Mutating a minibinder against a Luteimonas TfoX/Sxy family protein

The surface covered by the binder, on a TfoX/Sxy family protein from Luteimonas, ran from a pair of neighboring phenylalanines across strands bearing hydrophobic and charged side chains to the face of a helix. All complexes of target and binder described here were modeled, so the structures and outcomes are predictions, not measurements.

The target sequence was: MRTNDNEFLRFVFEQLSALPDLSAADFFGGTGIKAGTAMFAMIMDGTLYFATDEASRQEYVAFGSRRFSYRTKSRLVETKFFEVPAEVLDDRERLAEFAKCAIAVVQATSHARTRGRRKQEG

The 65-residue binder began as: QRRLSRREFERAAERAVESLARYRARLRGGGVDRFWRRLRRNPDLMRRFVYQFYDDATLAEFARQ

The two are predicted to dock like this:
Amino acid sequence: MRTNDNEFLRFVFEQLSALPDLSAADFFGGTGIKAGTAMFAMIMDGTLYFATDEASRQEYVAFGSRRFSYRTKSRLVETKFFEVPAEVLDDRERLAEFAKCAIAVVQATSHARTRGRRKQEG
Amino acid sequence: QRRLSRREFERAAERAVESLARYRARLRGGGVDRFWRRLRRNPDLMRRFVYQFYDDATLAEFARQ
Repeated sequence: MRTNDNEFLRFVFEQLSALPDLSAADFFGGTGIKAGTAMFAMIMDGTLYFATDEASRQEYVAFGSRRFSYRTKSRLVETKFFEVPAEVLDDRERLAEFAKCAIAVVQATSHARTRGRRKQEG
Repeated sequence: QRRLSRREFERAAERAVESLARYRARLRGGGVDRFWRRLRRNPDLMRRFVYQFYDDATLAEFARQ
């Protein structure tokens, strides 16, 4: 993976070809993948991660996928992004289903934050 | 238990993303990430990113410091 990161990114985009309006940008030395304005996925050190919520995360855990996390001096920092299982990545139909769910997750998080703020101010 | 002010949340968000920037810089050998620069200049983008990226418990921990 370290010898051909562009090849992996190209492969991921081919596997996601059923989804419209995808784009990629640099993201802390890896790649963030957006659908429109929503960053629902990222590639970090050759591993593809998708955004999750409490409900969708259970299936990732069942596959044995791990959360993207990192340790600082004072704590373990955990994210909402989980490794896409290899068998899902290799199956375009399954990958598209997982990706659409991840997009919905990040869109719902934005709406919940917006609604909560409006309610608080009202 | 008090609610975080806007400034308190913005400081906590900056701490969280700075920790990611530092972690990634150690792996890459330094430098300032272009996305990190963009987040620092765009508070609404920073807020949206932080809520979408970090686990809620992790955000709460950054807010307590």

Binder helices 1 and 2 gathered around target F28, with helix 1 also reaching target Y70. From helix 3, binder F53 lay among target F27, M42, F68, T79 and F81, while the following loop and helix 4 ran along the target from R75 to K80. Each mutant was made from, and compared with, the best design so far, called the incumbent.

Y23H+R28D+Y51R was predicted to be tolerated, without displacing the starting design. In helix 1, histidine rested against target Y70 as tyrosine had, while the short D28 nearly lost touch with target G29. In helix 3, R51 gave up packing against target R113 but kept the hydrogen bond to target K80, which came from the binder's backbone.

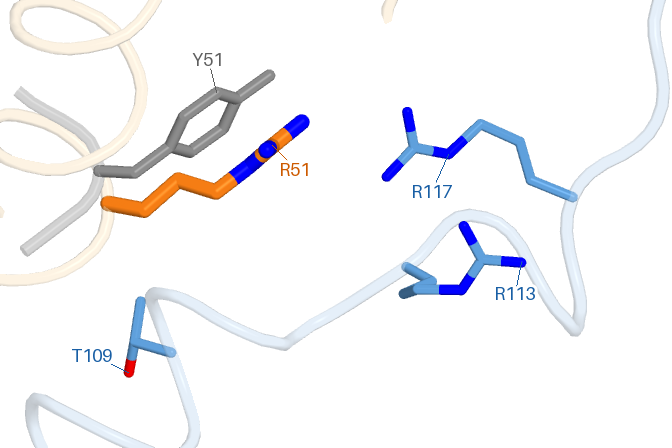
Binder Y51R is shown near target T109, R113 and R117, with the old side chain gray, the new one orange and target residues blue. Here and below, any dashes link polar atoms that lie close in one sampled model; some don't hold up in repeat predictions, and the text doesn't count them.

Y23N+R38K was strongly disfavored by the calculation. Binder Y23 had leaned on target Y70, and R38 in helix 2 had sat near the similarly charged target K34. The mutant could not be placed reliably, leaving its contacts unknown. Since lysine preserves the charge, replacing the ring with a small polar amide seemed the likelier cause.

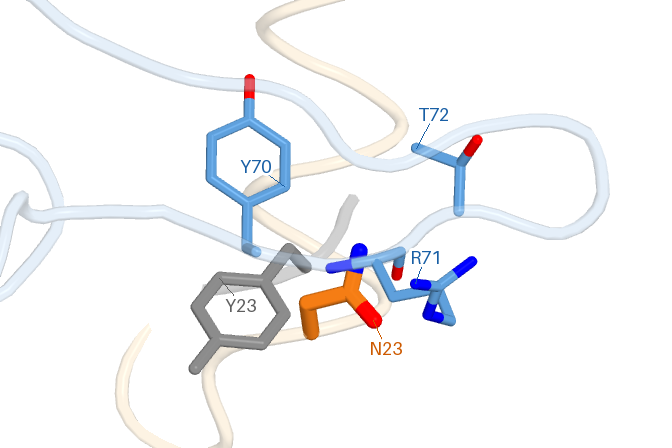
Binder Y23N is laid onto the earlier pose beside target Y70, R71 and T72.

Predicted binding was also far weaker for L20V+R47F+Y54D, whose position on the target was uncertain. Binder L20 had bridged target F28 and Y70, the loop residue Y54 had contacted target Y70 and V77, and R47 had only grazed target R113. Shortening the leucine or putting a charge beside the valine could have spoiled hydrophobic packing.

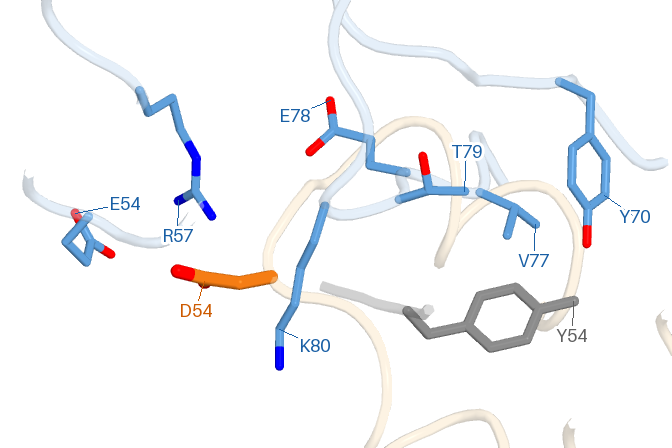
Binder Y54D is overlaid on the earlier pose near target Y70, V77 and T79.

R24L+L39R was predicted to bind more weakly. Leucine at binder position 24 still touched target F28 and M44, but could supply neither the arginine's salt bridge to target D45 nor its hydrogen bond to the F28 backbone. In helix 2, R39 scarcely reached target F28, and binder D33 lost hold of it. The missing polar bonds offered a plausible explanation.

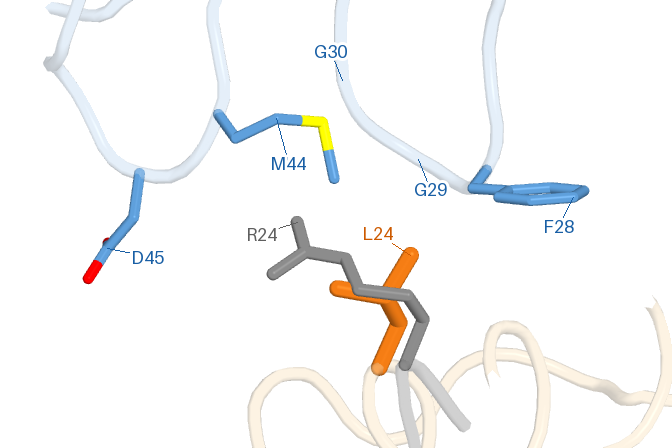
Binder R24L appears with target F28, M44 and D45.

R6P+Y23F left predicted binding about the same and was not kept. Proline removed a positive charge from helix 1 near target R117 and made no lasting contact. Binder F23 still lay against target Y70, suggesting that the hydroxyl at position 23 was dispensable.

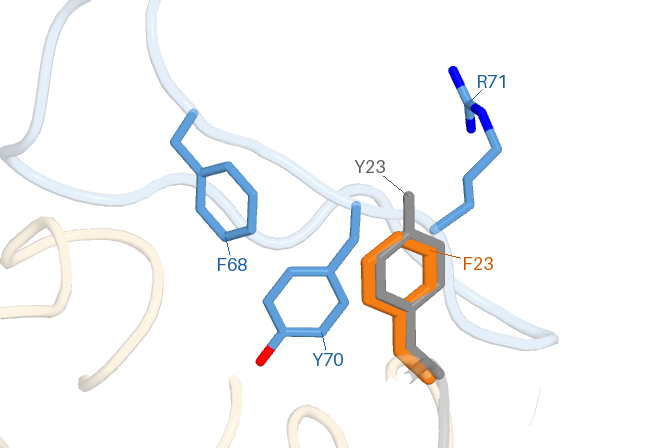
Binder Y23F is shown beside target F68, Y70 and R71.

D33P+F35A+Q52L was predicted to be tolerated, and the incumbent stood. Binder P33 lost a hydrogen bond to the target F28 backbone, but both helix 2 positions kept their packing partners, and binder L39 joined them at F28. In helix 3, L52 gave up hydrogen bonds to target V106 and S110 while reaching target F81. New nonpolar contact may have offset the lost bonds.

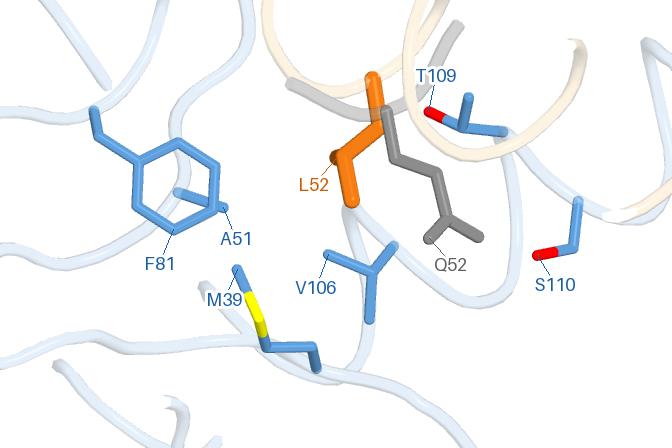
Binder Q52L appears among target F81, V106, T109 and S110.

F53Y+T58I was predicted to be severely damaging, and no dependable complex emerged. The largely hydrophobic pocket around binder F53 may have had no room or partner for an added hydroxyl. Alternatively, isoleucine in helix 4 may have cost the hydrogen bond between binder T58 and the target E78 backbone.

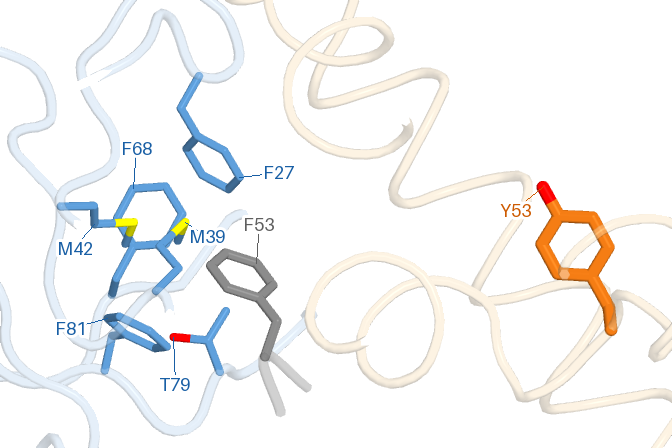
Binder F53Y is laid onto the earlier pose among target F27, M42, F68, T79 and F81.

The calculation heavily disfavored A16S+R48Y. Binder position 16 stayed at the fringe of target Y70. Whereas R48 had only brushed target S110, Y48 packed against target M39 and bonded to its backbone. Contacts also shifted in helix 2, where D33 released target F28 and F35 released target F27, although others formed nearby. These mixed changes did not explain so large a decline.

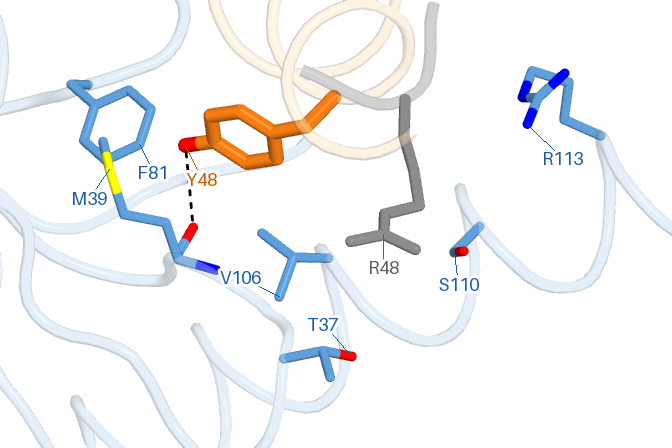
Binder R48Y is shown with target M39, S110 and R113.

Y23H+Y54F was predicted to bind more tightly and became the incumbent. Binder H23 preserved the packing against target Y70. In the loop, F54 kept target V77 but lost both the packing and the hydrogen bond with Y70. Phenylalanine may suit the nonpolar valine because it has no hydroxyl to strip of water. Y23H had already appeared in a neutral mutant, which hinted at Y54F, but neither mutation was tested alone.

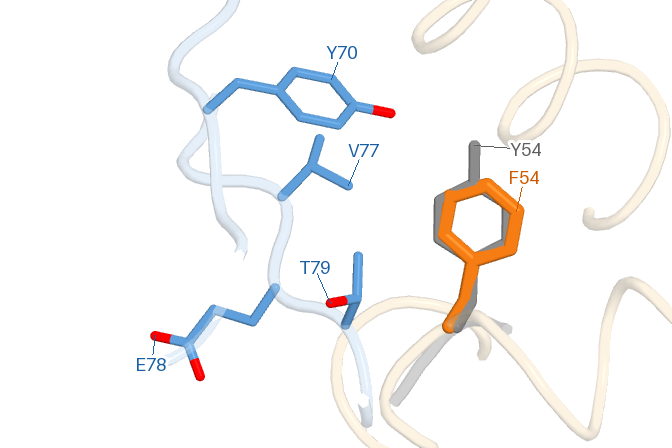
Binder Y54F appears near target Y70, V77, E78 and T79.

With S19V+H23F+D56W, predicted binding was much weaker, and the binder's placement was unreliable. Valine lacked the hydroxyl with which binder S19 had bonded to target Y70, and tryptophan in helix 4 could not replace the salt bridge from D56 to target K80. Because F23 had been tolerated earlier, these polar losses were the stronger suspects.

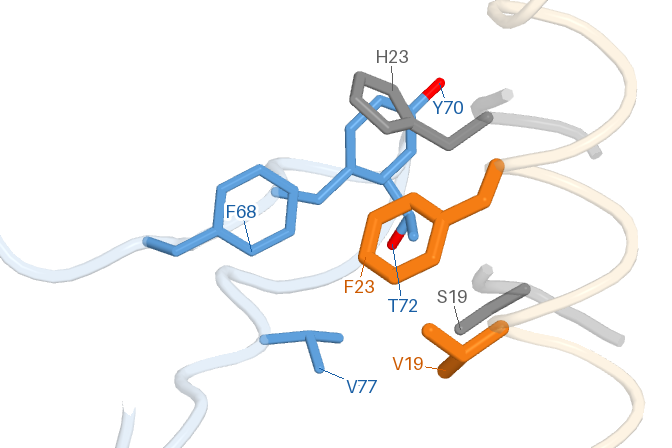
Binder S19V and H23F are shown with target F68, Y70, T72 and V77.

F35D+W36A+Y51R was favored by the calculation, and all three mutations were carried forward. Binder D35 retained the packing against target F27 and F28 and added a hydrogen bond to the F28 backbone, which a phenylalanine side chain cannot make. W36 had no stable contact in the incumbent, so alanine probably sacrificed little. Binder R51 kept its backbone bond to target K80 and now lay against target T109 and R113, despite the like charge. Elsewhere, binder R28 gained a salt bridge to target D5, and binder L39 met target F28. Any of these gains could have contributed.

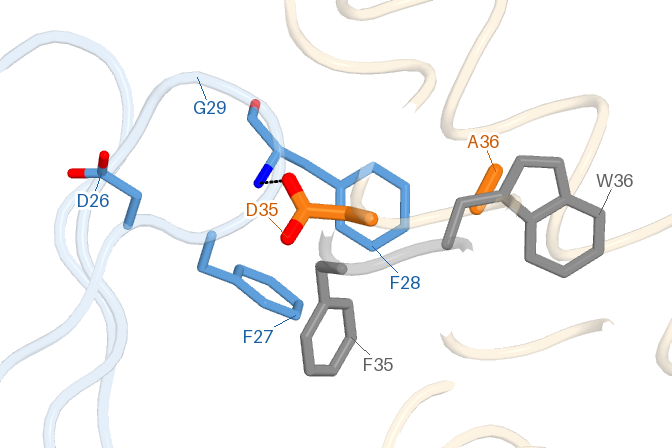
Binder F35D and W36A appear beside target D26, F27, F28 and G29.

A16I+R24Y was predicted to be highly damaging. Binder I16 reached target V77, and Y24 spread over target F28, M44 and F68. However, the salt bridge to target D45 became a hydrogen bond, and the bond to the F28 backbone disappeared. Binder L20, R28 and D55 also lost polar links to target Y70, D5 and E78, respectively. Extra packing apparently could not repay the disturbed network.

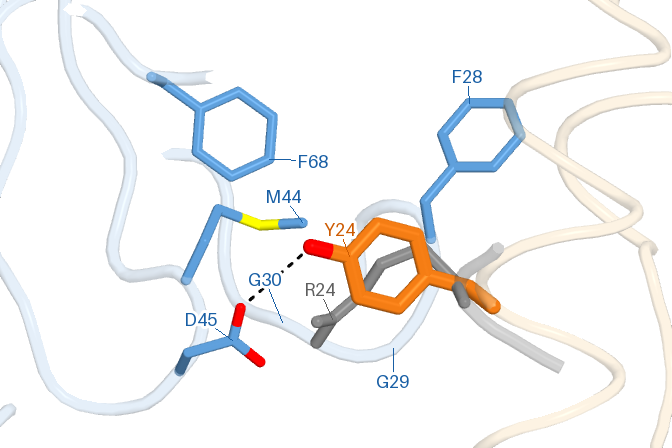
Binder R24Y is shown among target F28, M44, D45 and F68.

Predicted binding weakened with R24L+Q52S+Q65E. Binder L24 again forfeited the bonds to target D45 and the F28 backbone. The small S52 kept only its packing against target V106, and the terminal E65 left target R75. Every mutant replacing R24 had fared worse, which suggested a need for arginine there, although other mutations always accompanied the change.

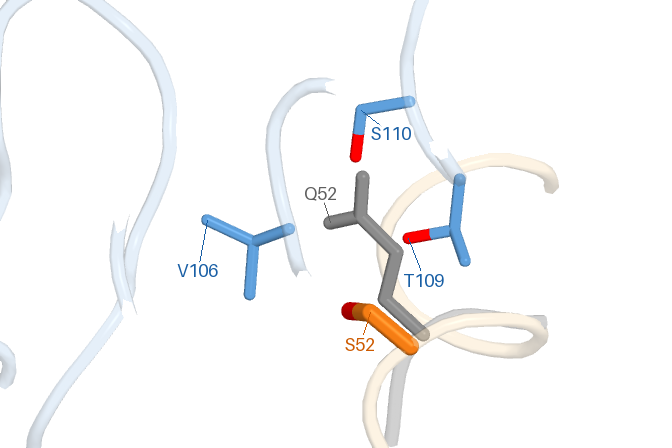
Binder Q52S appears with target V106, T109 and S110.

R48Y+Q52Y was predicted to be tolerated but was not adopted. Binder Y52 exchanged the glutamine's hydrogen bonds for contact with target F81, while Y48 bonded to the target V106 backbone and lay against T109 and S110 in that helix. R48Y was thus not always harmful, and its effect probably depended on the surrounding sequence.

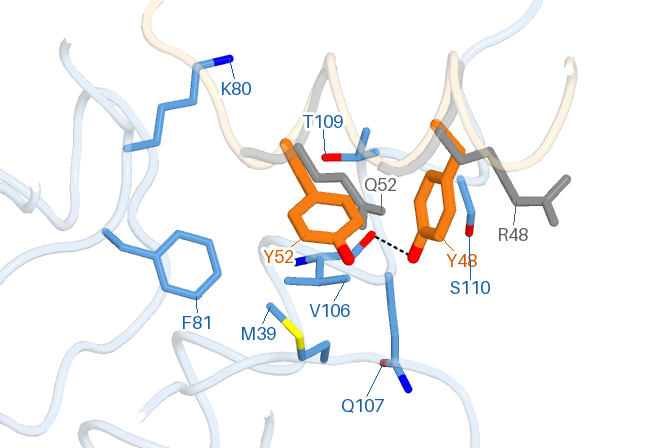
Binder Q52Y and R48Y are shown near target F81, V106, T109 and S110.

Q52Y+T58S made no appreciable difference to predicted binding, so the incumbent remained. Binder Y52 again covered target F81, V106 and T109. Like threonine, S58 touched target V77 and bonded to the target E78 backbone, consistent with the hydroxyl mattering more than the methyl group.

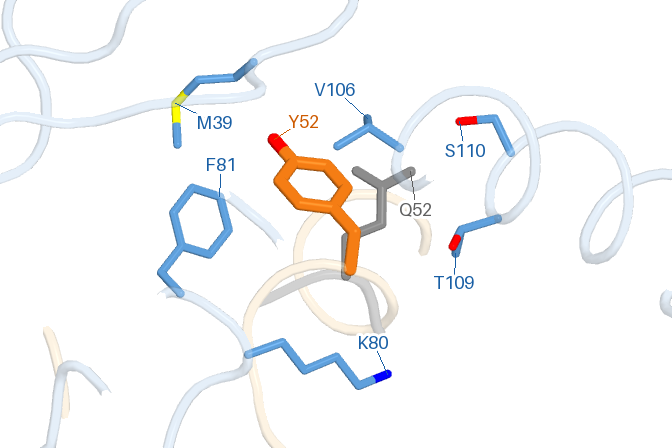
Binder Q52Y appears among target F81, V106, T109 and S110.

R28D+R51T+D55E was disfavored by the calculation. Reversing the charge at binder position 28 removed salt bridges to target D5 and D45 and a bond to the target G29 backbone, while T51 no longer reached target R113. The longer E55 kept its salt bridge to target R67 and added one to target R57, apparently too little compensation. R28D may have been tolerated earlier because the arginine had not yet formed its salt bridges.

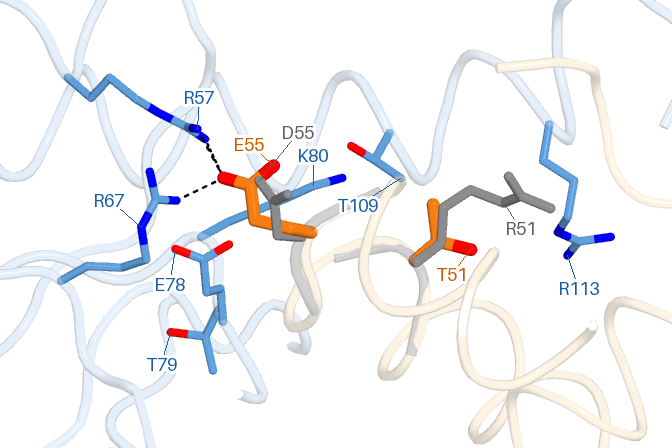
Binder D55E and R51T are shown with target R57, R67, E78, K80, T109 and R113.

A21L+L27A was predicted to be neutral and was set aside. Both helix 1 positions were peripheral: leucine at 21 skimmed target F28 as alanine had, and alanine at 27 lost only a marginal contact with target D45.

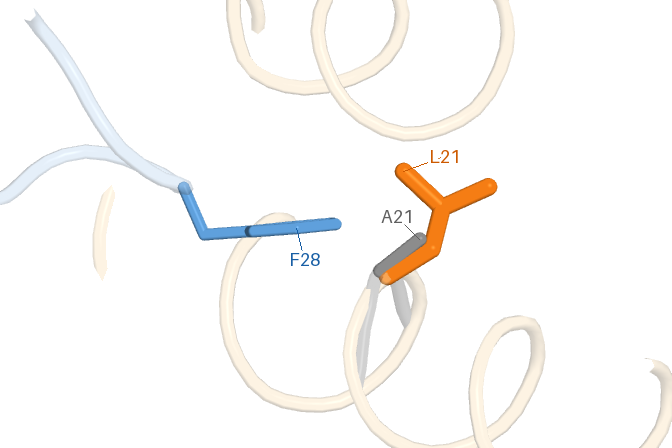
Binder A21L appears beside target F28.

The best design overall was Y23H+F35D+W36A+Y51R+Y54F, which had a confidently modeled interface and was predicted to bind more tightly than the starting design.

Its sequence was: QRRLSRREFERAAERAVESLARHRARLRGGGVDRDARRLRRNPDLMRRFVRQFFDDATLAEFARQ

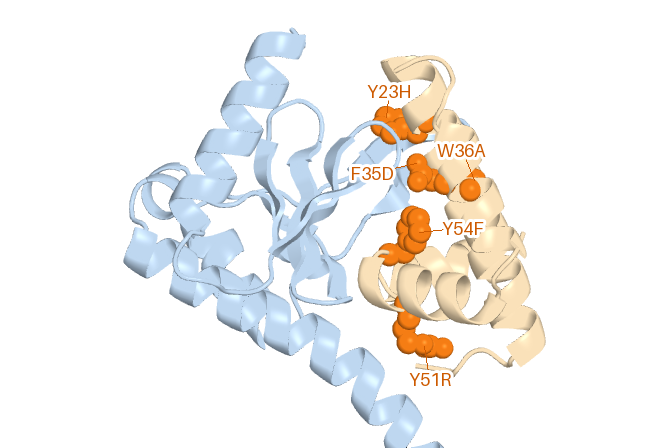
The final complex is shown with the target pale blue, the binder pale orange and side chains that differ from the start as orange spheres.

The predictions favored a binder that combined hydrophobic packing with specific polar bonds. The packing appeared to rest on binder F53 in the pocket between target F27 and F81, L20 against target F28 and Y70, an aromatic ring at 23 beside target Y70, and phenylalanine at 54 against target V77. Around the target's F28 loop, the preferred design offered arginines at 24 and 28 for the backbone and nearby aspartates, and aspartate at 35 for a further backbone bond. It also kept hydroxyls at binder positions 19 and 58, and acids at 55 and 56 facing target R67 and K80.

Binder position 52 accepted glutamine, leucine or tyrosine, and positions 6, 21 and 27 seemed permissive. Although mutations were always tested in combination, the predictions argued against replacing binder R24, making 28 acidic once its salt bridges had formed, putting small polar residues at 23 or 54, adding a hydroxyl at 53, or exchanging the polar side chains at 19, 56 and 58 for hydrophobic ones.